Biochemist: The site we want to cover on thrombopoietin, here the fish protein from Percomorphaceae, is an awkward mixture. Its helices offer greasy methionines and valines, but arginines, glutamines and an asparagine sit among them, with an acidic residue near one edge. A binder has to bury apolar surface without stranding those polar groups or crowding the positive charges.
The target chain: MATLQSSPLCGPPGLLLLLIGVITSHLPEVQAAPIDFWCNSPDRKMMANMIDGLKDGMAGCVGPDTLSSPVQLPNVGLSMAEWANKTIQQKHSEVIGALKMFQDGVQGARDQTTVQCQTQMLERLRQSIANYLVIINRLQIQNDTGTPSHSAVQGSSHTSLNKVLDQFRLLLKGKLEYFAIDLQESNFRICKVEHGTT
The starting binder, 87 residues: GKRFRFSARVLDDDGDEVDYEVDIVLDDGGEYIIIKVKINGNPMLFIDEVDEYTPEEIISKAIVFFNLQDEVAARILAALRRLYRLR

Predicted complex (target, then binder):
Amino acid sequence: MATLQSSPLCGPPGLLLLLIGVITSHLPEVQAAPIDFWCNSPDRKMMANMIDGLKDGMAGCVGPDTLSSPVQLPNVGLSMAEWANKTIQQKHSEVIGALKMFQDGVQGARDQTTVQCQTQMLERLRQSIANYLVIINRLQIQNDTGTPSHSAVQGSSHTSLNKVLDQFRLLLKGKLEYFAIDLQESNFRICKVEHGTT
Amino acid sequence: GKRFRFSARVLDDDGDEVDYEVDIVLDDGGEYIIIKVKINGNPMLFIDEVDEYTPEEIISKAIVFFNLQDEVAARILAALRRLYRLR
């Protein structure tokens, strides 16, 4: 049911449509740059919870979970000792490389699946990966080689759709989460302005 | 950034009420459409590039991503079309 807010008009439904358009035009701007959703831990959790829902949705699909050709995924493992020895620029490049490898792997899975339920879950996964790439690619991480190098350590290949989702969840909880923490604890002004730079 | 925001309460196929809070933003650079939808208070985020996709292509992806009911999808599409005209 739409919310009714009236001026002197007698017809609530028509007035509601006008009020929605007018009122939203007059409200203060909400900070909605892509980076805002990365720098805030509750918002990162919100984005990651989507993947749990995709795993549940995929498990509910009728049909084989198995791909006829394996898809290549990045190494999602995180060694804190190795991570601590990397610069923020190296971490940024590694995260982008991992996301791009996932994008390619998920496309490979989409090319193989014919079960509509699975296709829908894979499309939602594809969009989730695109969300992260938009955010992470646009971070202004200064003083690098000046030549972008988006590399990731190649992981194992997989033939299970459930395993593809598991690996993406591990990427989110590992490298992406710790990268976000590093950005918040560093001198980078991107996350230190309470996510709200306009 | 230009934006549209609305709330709606609709019935699902089981007759249960579903509360939507929708926030659609064209970012300050004019490069991205950002859609945040809260469904019964549970937020989800969708981001896409203005130059790569039409409003119709974006809503097709958003319907699958958010599992939108038709009434909400139609209102989001109308907002996307208006934002595209504004840049």
């Amino acid at each position: 049911m739409a919310t009714l807010q009236s001026s002197p008009l007698c017809g609530p439904p028509g007035l509601l449509l006008l009020l929605i358009g007018v009122i939203t035009s007059h409200l203060p701007e909400v900070q909605a740059a892509p980076i805002d959703f990365w720098c805030n831990s509750p918002d990162r959790k919100m984005m990651a919870n989507m993947i749990d829902g995709l795993k549940d949705g995929m498990a509910g699909c009728v049909g084989p979970d198995t791909l006829s050709s394996p898809v290549q995924l990045p190494n999602v493992g995180l060694s804190m000792a190795e991570w601590a020895n990397k610069t923020i620029q190296q971490k940024h490049s590694e995260v982008i490389g991992a996301l791009k490898m996932f994008q390619d792997g998920v496309q490979g899975a989409r090319d193989q699946t014919t079960v509509q339920c699975q296709t829908q879950m894979l499309e939602r996964l594809r969009q989730s990966i695109a969300n992260y790439l938009v955010i992470i690619n646009r971070l202004q991480i200064q003083n690098d080689t000046g030549t972008p190098s988006h590399s990731a350590v190649q992981g194992s290949s997989h033939t299970s759709l459930n395993k593809v989702l598991d690996q993406f969840r591990l990427l989110l909880k590992g490298k992406l989460e710790y990268f976000a923490i590093d950005l918040q604890e560093s001198n980078f002004r991107i996350c230190k302005v309470e996510h709200g730079t306009t | 950034g230009k934006r549209f925001r609305f709330s709606a309460r609709v019935l699902d196929d089981d007759g249960d009420e579903v509360d939507y809070e929708v926030d659609i933003v064209l970012d300050d650079g004019g490069e991205y459409i950002i859609i945040k939808v809260k469904i019964n208070g549970n937020p989800m985020l969708f981001i896409d590039e203005v130059d790569e996709y039409t409003p119709e292509e974006i809503i097709s992806k958003a319907i699958v991503f958010f599992n939108l009911q038709d009434e909400v999808a139609a209102r989001i599409l109308a907002a996307l079309r208006r934002l595209y005209r504004l840049r």

Structural biologist: One caution first: the structures and the changes in binding we discuss are all computed, and none has been measured. In the starting model, one binder strand, residues 43 to 47, lies against the target's helices. Tyr32 and Ile34 on a neighbouring strand and Phe65 on a helix add to the contact.

Biochemist: Start with A8W, on the binder's first strand. Stronger binder, weaker binder, or no change?

Structural biologist: No change, by the prediction, so the starting design stays the incumbent. Neither Ala8 nor Trp8 holds a steady contact with the target. The pose shifts and the binder's Ile34 loses its packing on the target's Pro34, yet the predicted binding hardly moves. A large aromatic ring adds little where it has no steady partner.

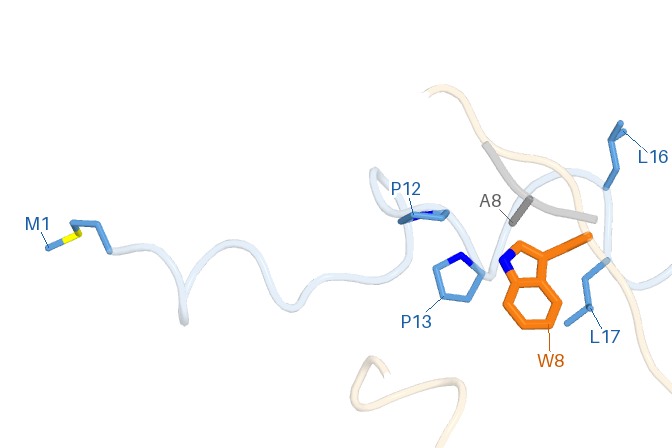
The binder swap A8W, with the old side chain in gray, the new one in orange and target residues including Pro12, Leu16 and Leu17 in blue. Dashes in these pictures mark polar contacts in a single prediction; only those that persist from model to model count as bonds in the text.

Biochemist: Next, three swaps together: Y32I, K36E and F46K. Would the complex be more or less stable?

Structural biologist: Less stable, and by a large predicted margin; the incumbent stays. Before the swaps, the binder's Tyr32 packs against the target's Val134 and Arg138, Phe46 lies on Gln127, and Lys36 sits loosely near Phe37, Asp43 and Met46. The new model is too uncertain to read contacts from. Glu36 would bring negative charge towards the target's Asp43, a likely penalty, but the three effects can't be separated.

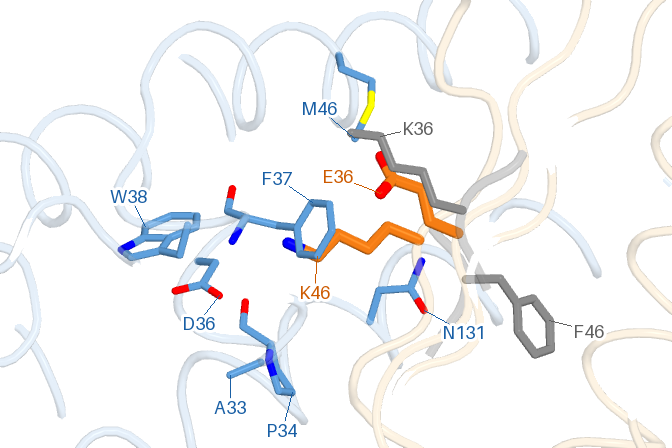
The binder swaps F46K and K36E laid onto the earlier design's pose, near target residues Phe37, Met46 and Asn131.

Biochemist: Now E31D, L45A and I47M. Does this set hurt or help?

Structural biologist: It hurts, plainly, in the prediction, and the incumbent is kept. The binder's Glu31 forms a salt bridge with the target's Arg138. Leu45 packs on Phe37 and Met47, while Ile47 covers Asn131, Val134 and Ile135; the backbones of both also hydrogen-bond to the target. No reliable new placement emerges. Ala45 is probably too small to replace leucine's packing, though the blame may be shared.

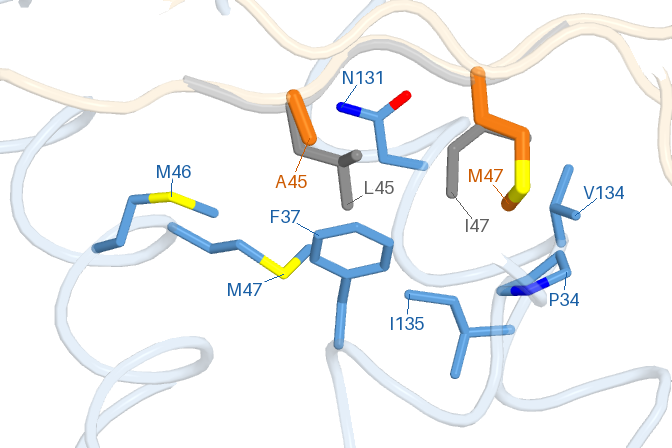
The binder swaps I47M and L45A laid onto the earlier design's pose, near target residues Phe37, Met47, Val134 and Ile135.

Biochemist: Try G1R, D23S and F46N. Which bin: stronger, weaker or unchanged?

Structural biologist: Weaker binder, with a large predicted loss, so nothing is carried forward. The binder's Gly1 only brushes the target's Glu29, and Asp23 has no steady contact. Phe46 is the one with real packing, on Gln127. Asparagine is smaller and more polar, so lost packing there is a reasonable suspicion, but the new pose can't be trusted and the swaps came together.

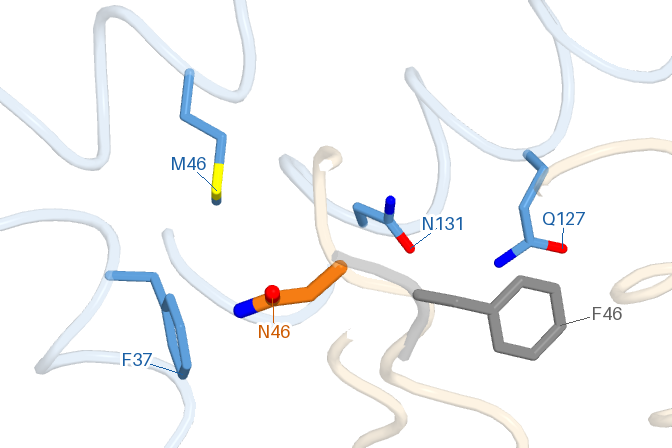
The binder swap F46N laid onto the earlier design's pose, near target residues Phe37, Met46, Gln127 and Asn131.

Biochemist: P43G changes one residue at the start of the central strand. More stable or less?

Structural biologist: More stable, by a plain predicted margin, and P43G becomes the incumbent. The binder's Pro43 packs on the target's Met46; Gly43 makes only light contact with Met46 and Asp43. So the gain doesn't come from stronger contacts at this residue. The pose shifts, and glycine's greater backbone freedom may help the strand settle, but that is an inference.

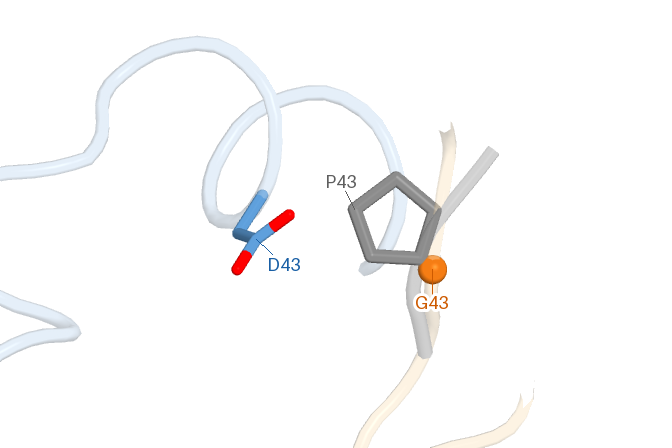
The binder swap P43G, with the old binder laid onto the new pose, near the target's Asp43.

Biochemist: On that new incumbent, take R9K, L11Q and K36Y. Help or hurt?

Structural biologist: Hurt, plainly, by the prediction; the P43G design remains the incumbent. Positions 9 and 11 of the binder have no steady target contact before or after. Lys36 has a salt bridge with the target's Asp43, and Tyr36 has no steady contact at all. The binder's Arg3 gains a salt bridge with the target's Glu29, which evidently doesn't compensate. Losing the charge pairing at 36 is the likeliest cause, though not an isolated one.

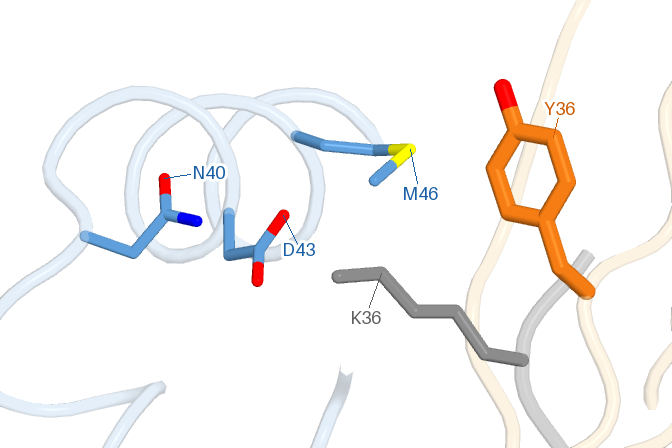
The binder swap K36Y, near target residues Asn40, Asp43 and Met46.

Biochemist: Then F46M, D48K and N67Q, two on the central strand and one in a loop. Stronger, weaker or no change?

Structural biologist: Stronger binder, with a large predicted gain, and all three are carried forward. Met46 keeps the packing on the target's Gln127 that Phe46 had. Lys48 hydrogen-bonds to Gln127, where Asp48 barely reached it, although it also sits near the like-charged Arg126. Gln67 now packs on Arg124, which Asn67 did not. Those new polar contacts may explain the gain, but no single swap can claim it.

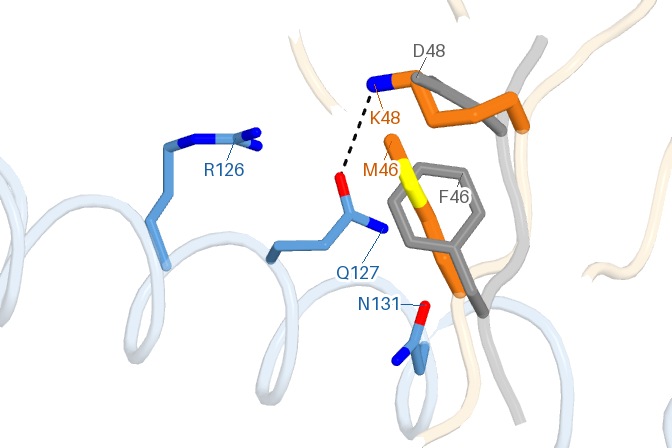
The binder swaps F46M and D48K, near target residues Arg126, Gln127 and Asn131.

Biochemist: Gln67 invites a follow-up: Q67R, alone. Is the complex more or less stable?

Structural biologist: Less stable, by a large predicted margin, so the incumbent keeps Gln67. Arg67 places positive charge beside the target's Arg124, and repulsion is the natural inference. Elsewhere, the binder's Asp28 loses its contacts with the target's Ala32, and Tyr32 loses its packing on Pro34. A new salt bridge from the binder's Asp27 to the target's Arg138 doesn't rescue the design.

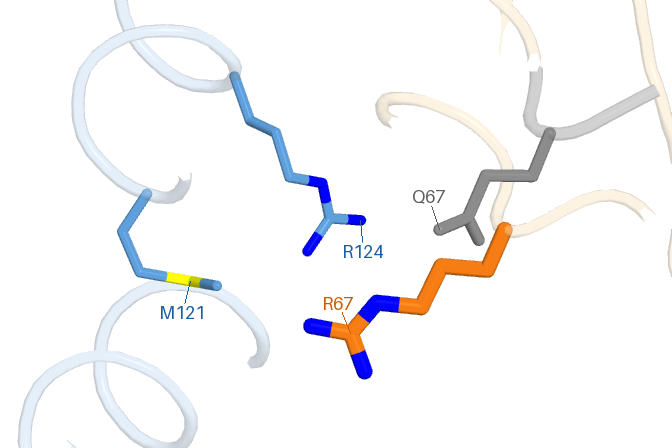
The binder swap Q67R, near target residues Met121 and Arg124.

Biochemist: And G1M, at the very start of the chain. Does it hurt or help?

Structural biologist: It hurts, plainly, in the prediction, and is dropped. Neither Gly1 nor Met1 touches the target steadily, so the effect is indirect. As the pose shifts, the binder's Asp28 loses packing on the target's Ala32 and Tyr32 loses a hydrogen bond to Arg138, while Asp27 gains a salt bridge with Arg138. Why a terminal swap does this isn't clear from the contacts.

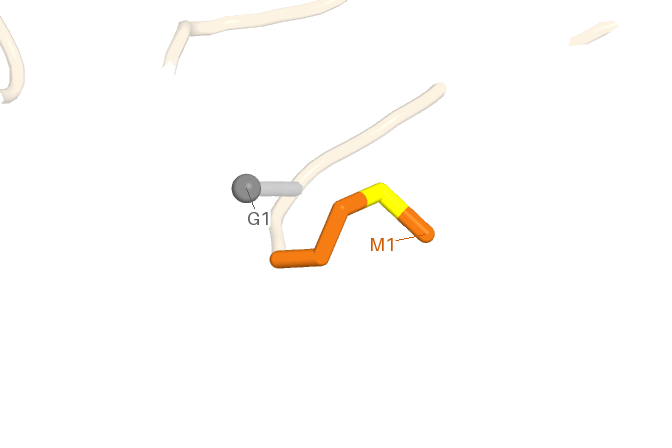
The binder swap G1M, with the old binder laid onto the new pose and no target residue close enough to be drawn.

Biochemist: Next come N42K, M44S and K61D. Which bin?

Structural biologist: Stronger binder, a plain predicted gain, and the trio joins the incumbent. Position 42 has no steady target contact either way. Ser44 still packs on the target's Met50, as Met44 did. On the helix, Lys61 sat near the like-charged Arg126, whereas Asp61 sits near the like-charged Glu123. The binder's Phe65 gains packing on Ser128, but Asp28 and Leu45 lose contacts. That balance doesn't really explain the improvement.

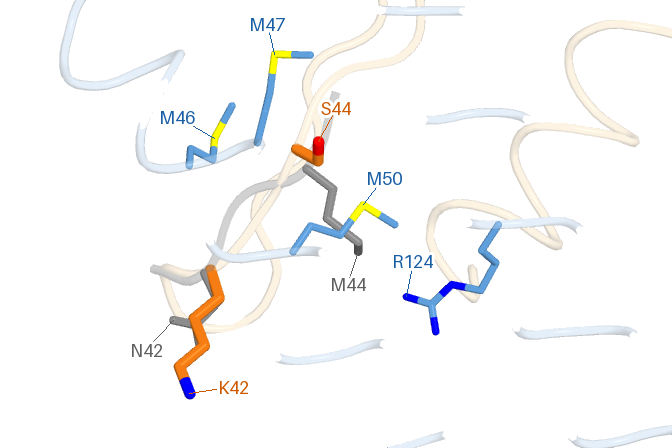
The binder swaps M44S and N42K, near target residues Met46, Met47, Met50 and Arg124.

Biochemist: Back to the loop with Q67Y. More stable or less?

Structural biologist: Less stable, plainly, by the prediction; Gln67 stays. Tyr67 keeps both the hydrogen bond to the target's Arg124 and the packing on it. What goes is on the neighbouring helix: Phe65 loses its backbone hydrogen bond to Arg124 and its packing on Ser128. The bulkier ring may disturb Phe65, and the packing that Leu45 and Ile47 gain on Asn131 doesn't make up for it.

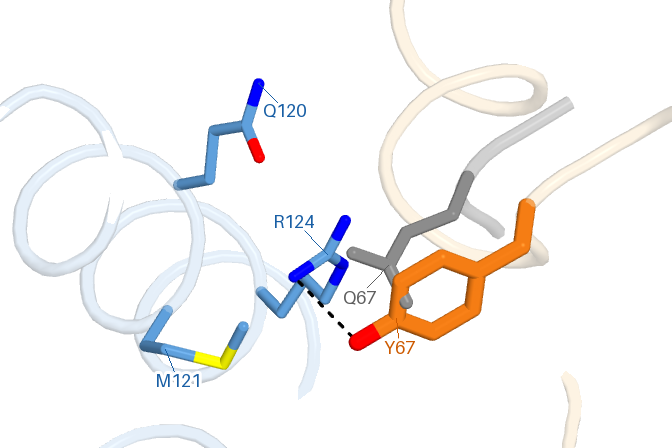
The binder swap Q67Y, near target residues Gln120, Met121 and Arg124.

Biochemist: What about D23N, K36R and Y53F? Do they hurt or help?

Structural biologist: Neither, in the prediction, so the incumbent is unchanged. Positions 23 and 53 make no steady target contact in either version. Arg36 preserves the salt bridge with the target's Asp43, though it loses the packing Lys36 had on Met46. Keeping the positive charge probably matters more here than which basic residue supplies it.

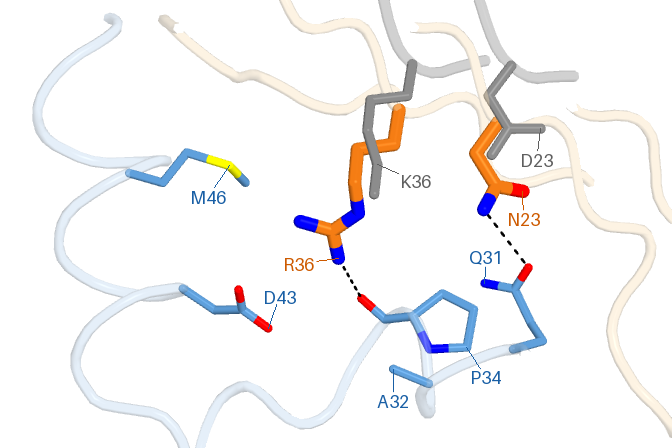
The binder swaps K36R and D23N, near target residues Gln31, Pro34, Asp43 and Met46.

Biochemist: Now F65E, a single swap on the helix. Stronger, weaker or no change?

Structural biologist: Weaker binder, with a large predicted loss; the incumbent holds. Phe65 packs on the target's Met50, Arg124, Gln127 and Ser128, and its backbone hydrogen-bonds to Arg124. The model finds no dependable pose for Glu65. Replacing a broad apolar ring with a charged side chain likely gives up that packing, even with an arginine nearby.

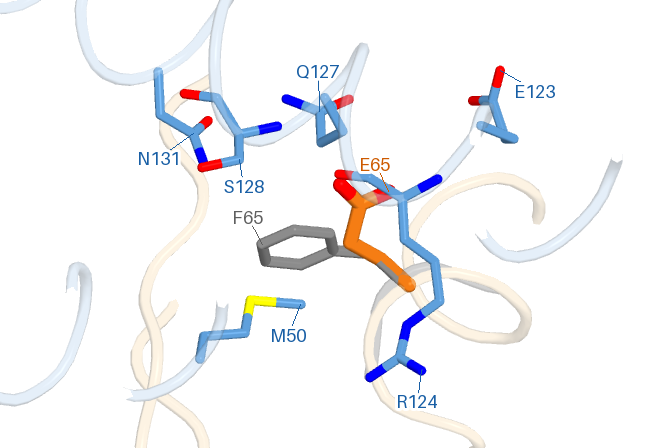
The binder swap F65E laid onto the earlier design's pose, near target residues Met50, Arg124, Gln127 and Ser128.

Biochemist: Consider R3M, Y32K and V64L together. More or less stable?

Structural biologist: Less stable, and greatly so in the prediction; none is kept. The binder's Arg3 had only light contact with the target's Val30 and Gln31, and Met3 has none that lasts. Lys32 still packs on Val134 but loses Tyr32's packing on Arg138. Leu64 actually adds Gln120 to Val64's contact with Glu123. Lysine near Arg138 is a plausible liability, but the set doesn't isolate it.

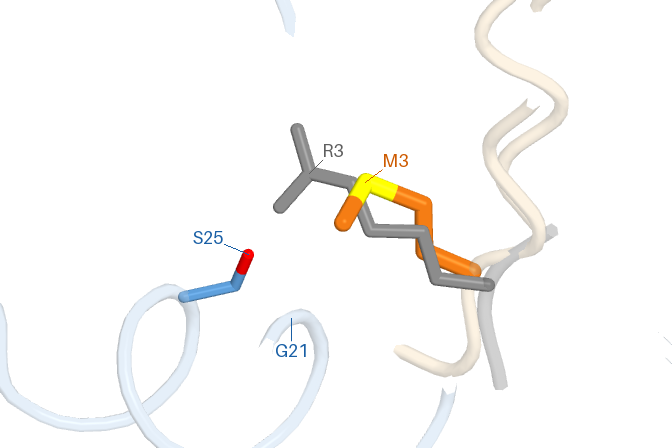
The binder swap R3M, with the old binder laid onto the new pose, near target residues Gly21 and Ser25.

Biochemist: And I34V, S44N and F65L? Hurt or help?

Structural biologist: They hurt, badly, by the prediction, and the incumbent stands. Val34 still packs on the target's Ala32, and Asn44 on Met50. Leu65 keeps the backbone hydrogen bond to Arg124 but loses all of Phe65's packing. The binder's Met46 and Lys48 also lose their contacts with Gln127. Leucine is apolar but smaller than phenylalanine and lacks its ring, a likely part of the trouble.

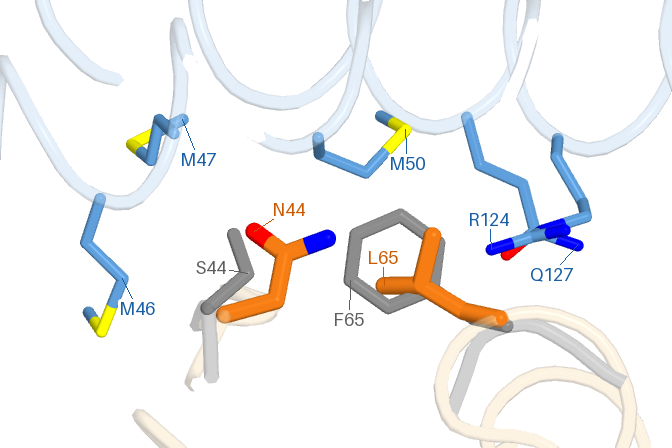
The binder swaps F65L and S44N, with the old binder laid onto the new pose, near target residues Met50, Arg124 and Gln127.

Biochemist: S44M puts methionine back on the central strand, by itself. Which bin?

Structural biologist: Weaker binder, by a large predicted margin, so Ser44 remains. Both side chains pack on the target's Met50, and the pose shifts. The listed contacts don't explain so large a drop. They do warn us that touching the same residue isn't the same as fitting well.

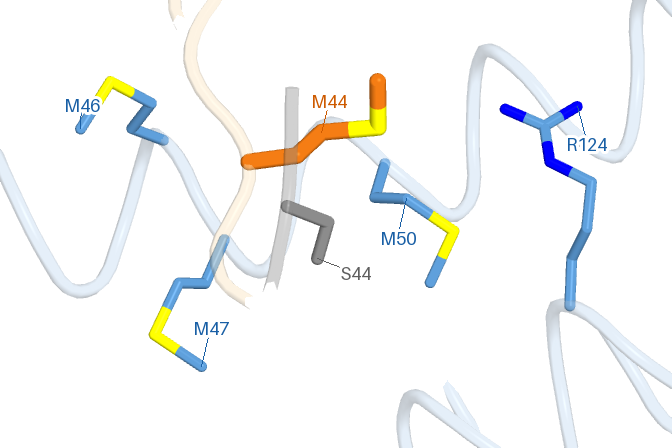
The binder swap S44M, near target residues Met46, Met47, Met50 and Arg124.

Biochemist: Take Y32A, K48T and Q67D on the same incumbent. More stable or less?

Structural biologist: Less stable, again with a large predicted loss, and the incumbent survives. Ala32 barely reaches the target's Arg138 and loses Val134. Thr48 gives up the hydrogen bond to Gln127, and Asp67 has only slight contact with Arg124 despite its opposite charge. Three contacting side chains are weakened at once, which probably explains the loss without ranking them.

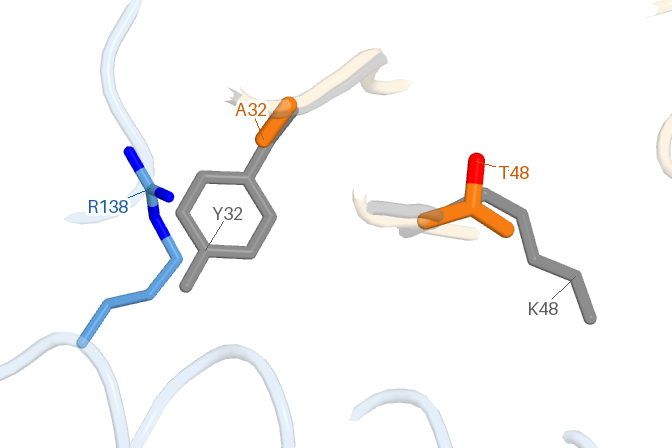
The binder swaps Y32A and K48T, with the old binder laid onto the new pose, near the target's Arg138.

Biochemist: So which design comes out on top?

Structural biologist: The one carrying P43G, then F46M, D48K and N67Q, then N42K, M44S and K61D. It is predicted to bind far better than the start.
The best binder: GKRFRFSARVLDDDGDEVDYEVDIVLDDGGEYIIIKVKINGKGSLMIKEVDEYTPEEIISDAIVFFQLQDEVAARILAALRRLYRLR

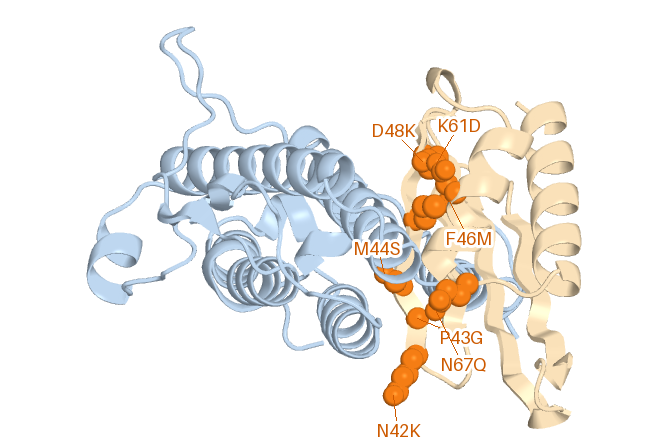
The whole final complex, with the target in pale blue, the binder in pale orange and the side chains that differ from the start as orange spheres.

Biochemist: What does this target want from a binder, then?

Structural biologist: The predictions favor an apolar core with selective polar contacts around it. At binder position 65, keep phenylalanine: glutamate alone fails, and leucine fails in company. Tyr32 suits the target's Val134 and Arg138; isoleucine, lysine and alanine all sit in losing sets, so that preference is likely but not isolated. Leu45 and Ile47 supply apolar packing and backbone hydrogen bonds, and their one joint test argues for leaving them alone.

Biochemist: And the polar positions?

Structural biologist: Position 36 wants a positive charge facing the target's Asp43: arginine is tolerated in a neutral set, while glutamate and tyrosine appear in losing ones. At 67, neutral glutamine is favored beside Arg124; arginine and tyrosine each lose alone, and aspartate loses in a set. Lys48 looks useful for reaching Gln127, with the same caveat about grouped swaps.

Biochemist: What about the rest of the central strand?

Structural biologist: Glycine at 43 is favored over proline by a direct test, and serine at 44 over methionine by another. Methionine at 46 belongs to a winning set, whereas lysine and asparagine there belong to losing ones. Avoid extra positive charge beside Arg124, avoid trimming the apolar contacts, and don't assume a residue away from the interface is free to change: A8W is neutral, but G1M is predicted to cost binding.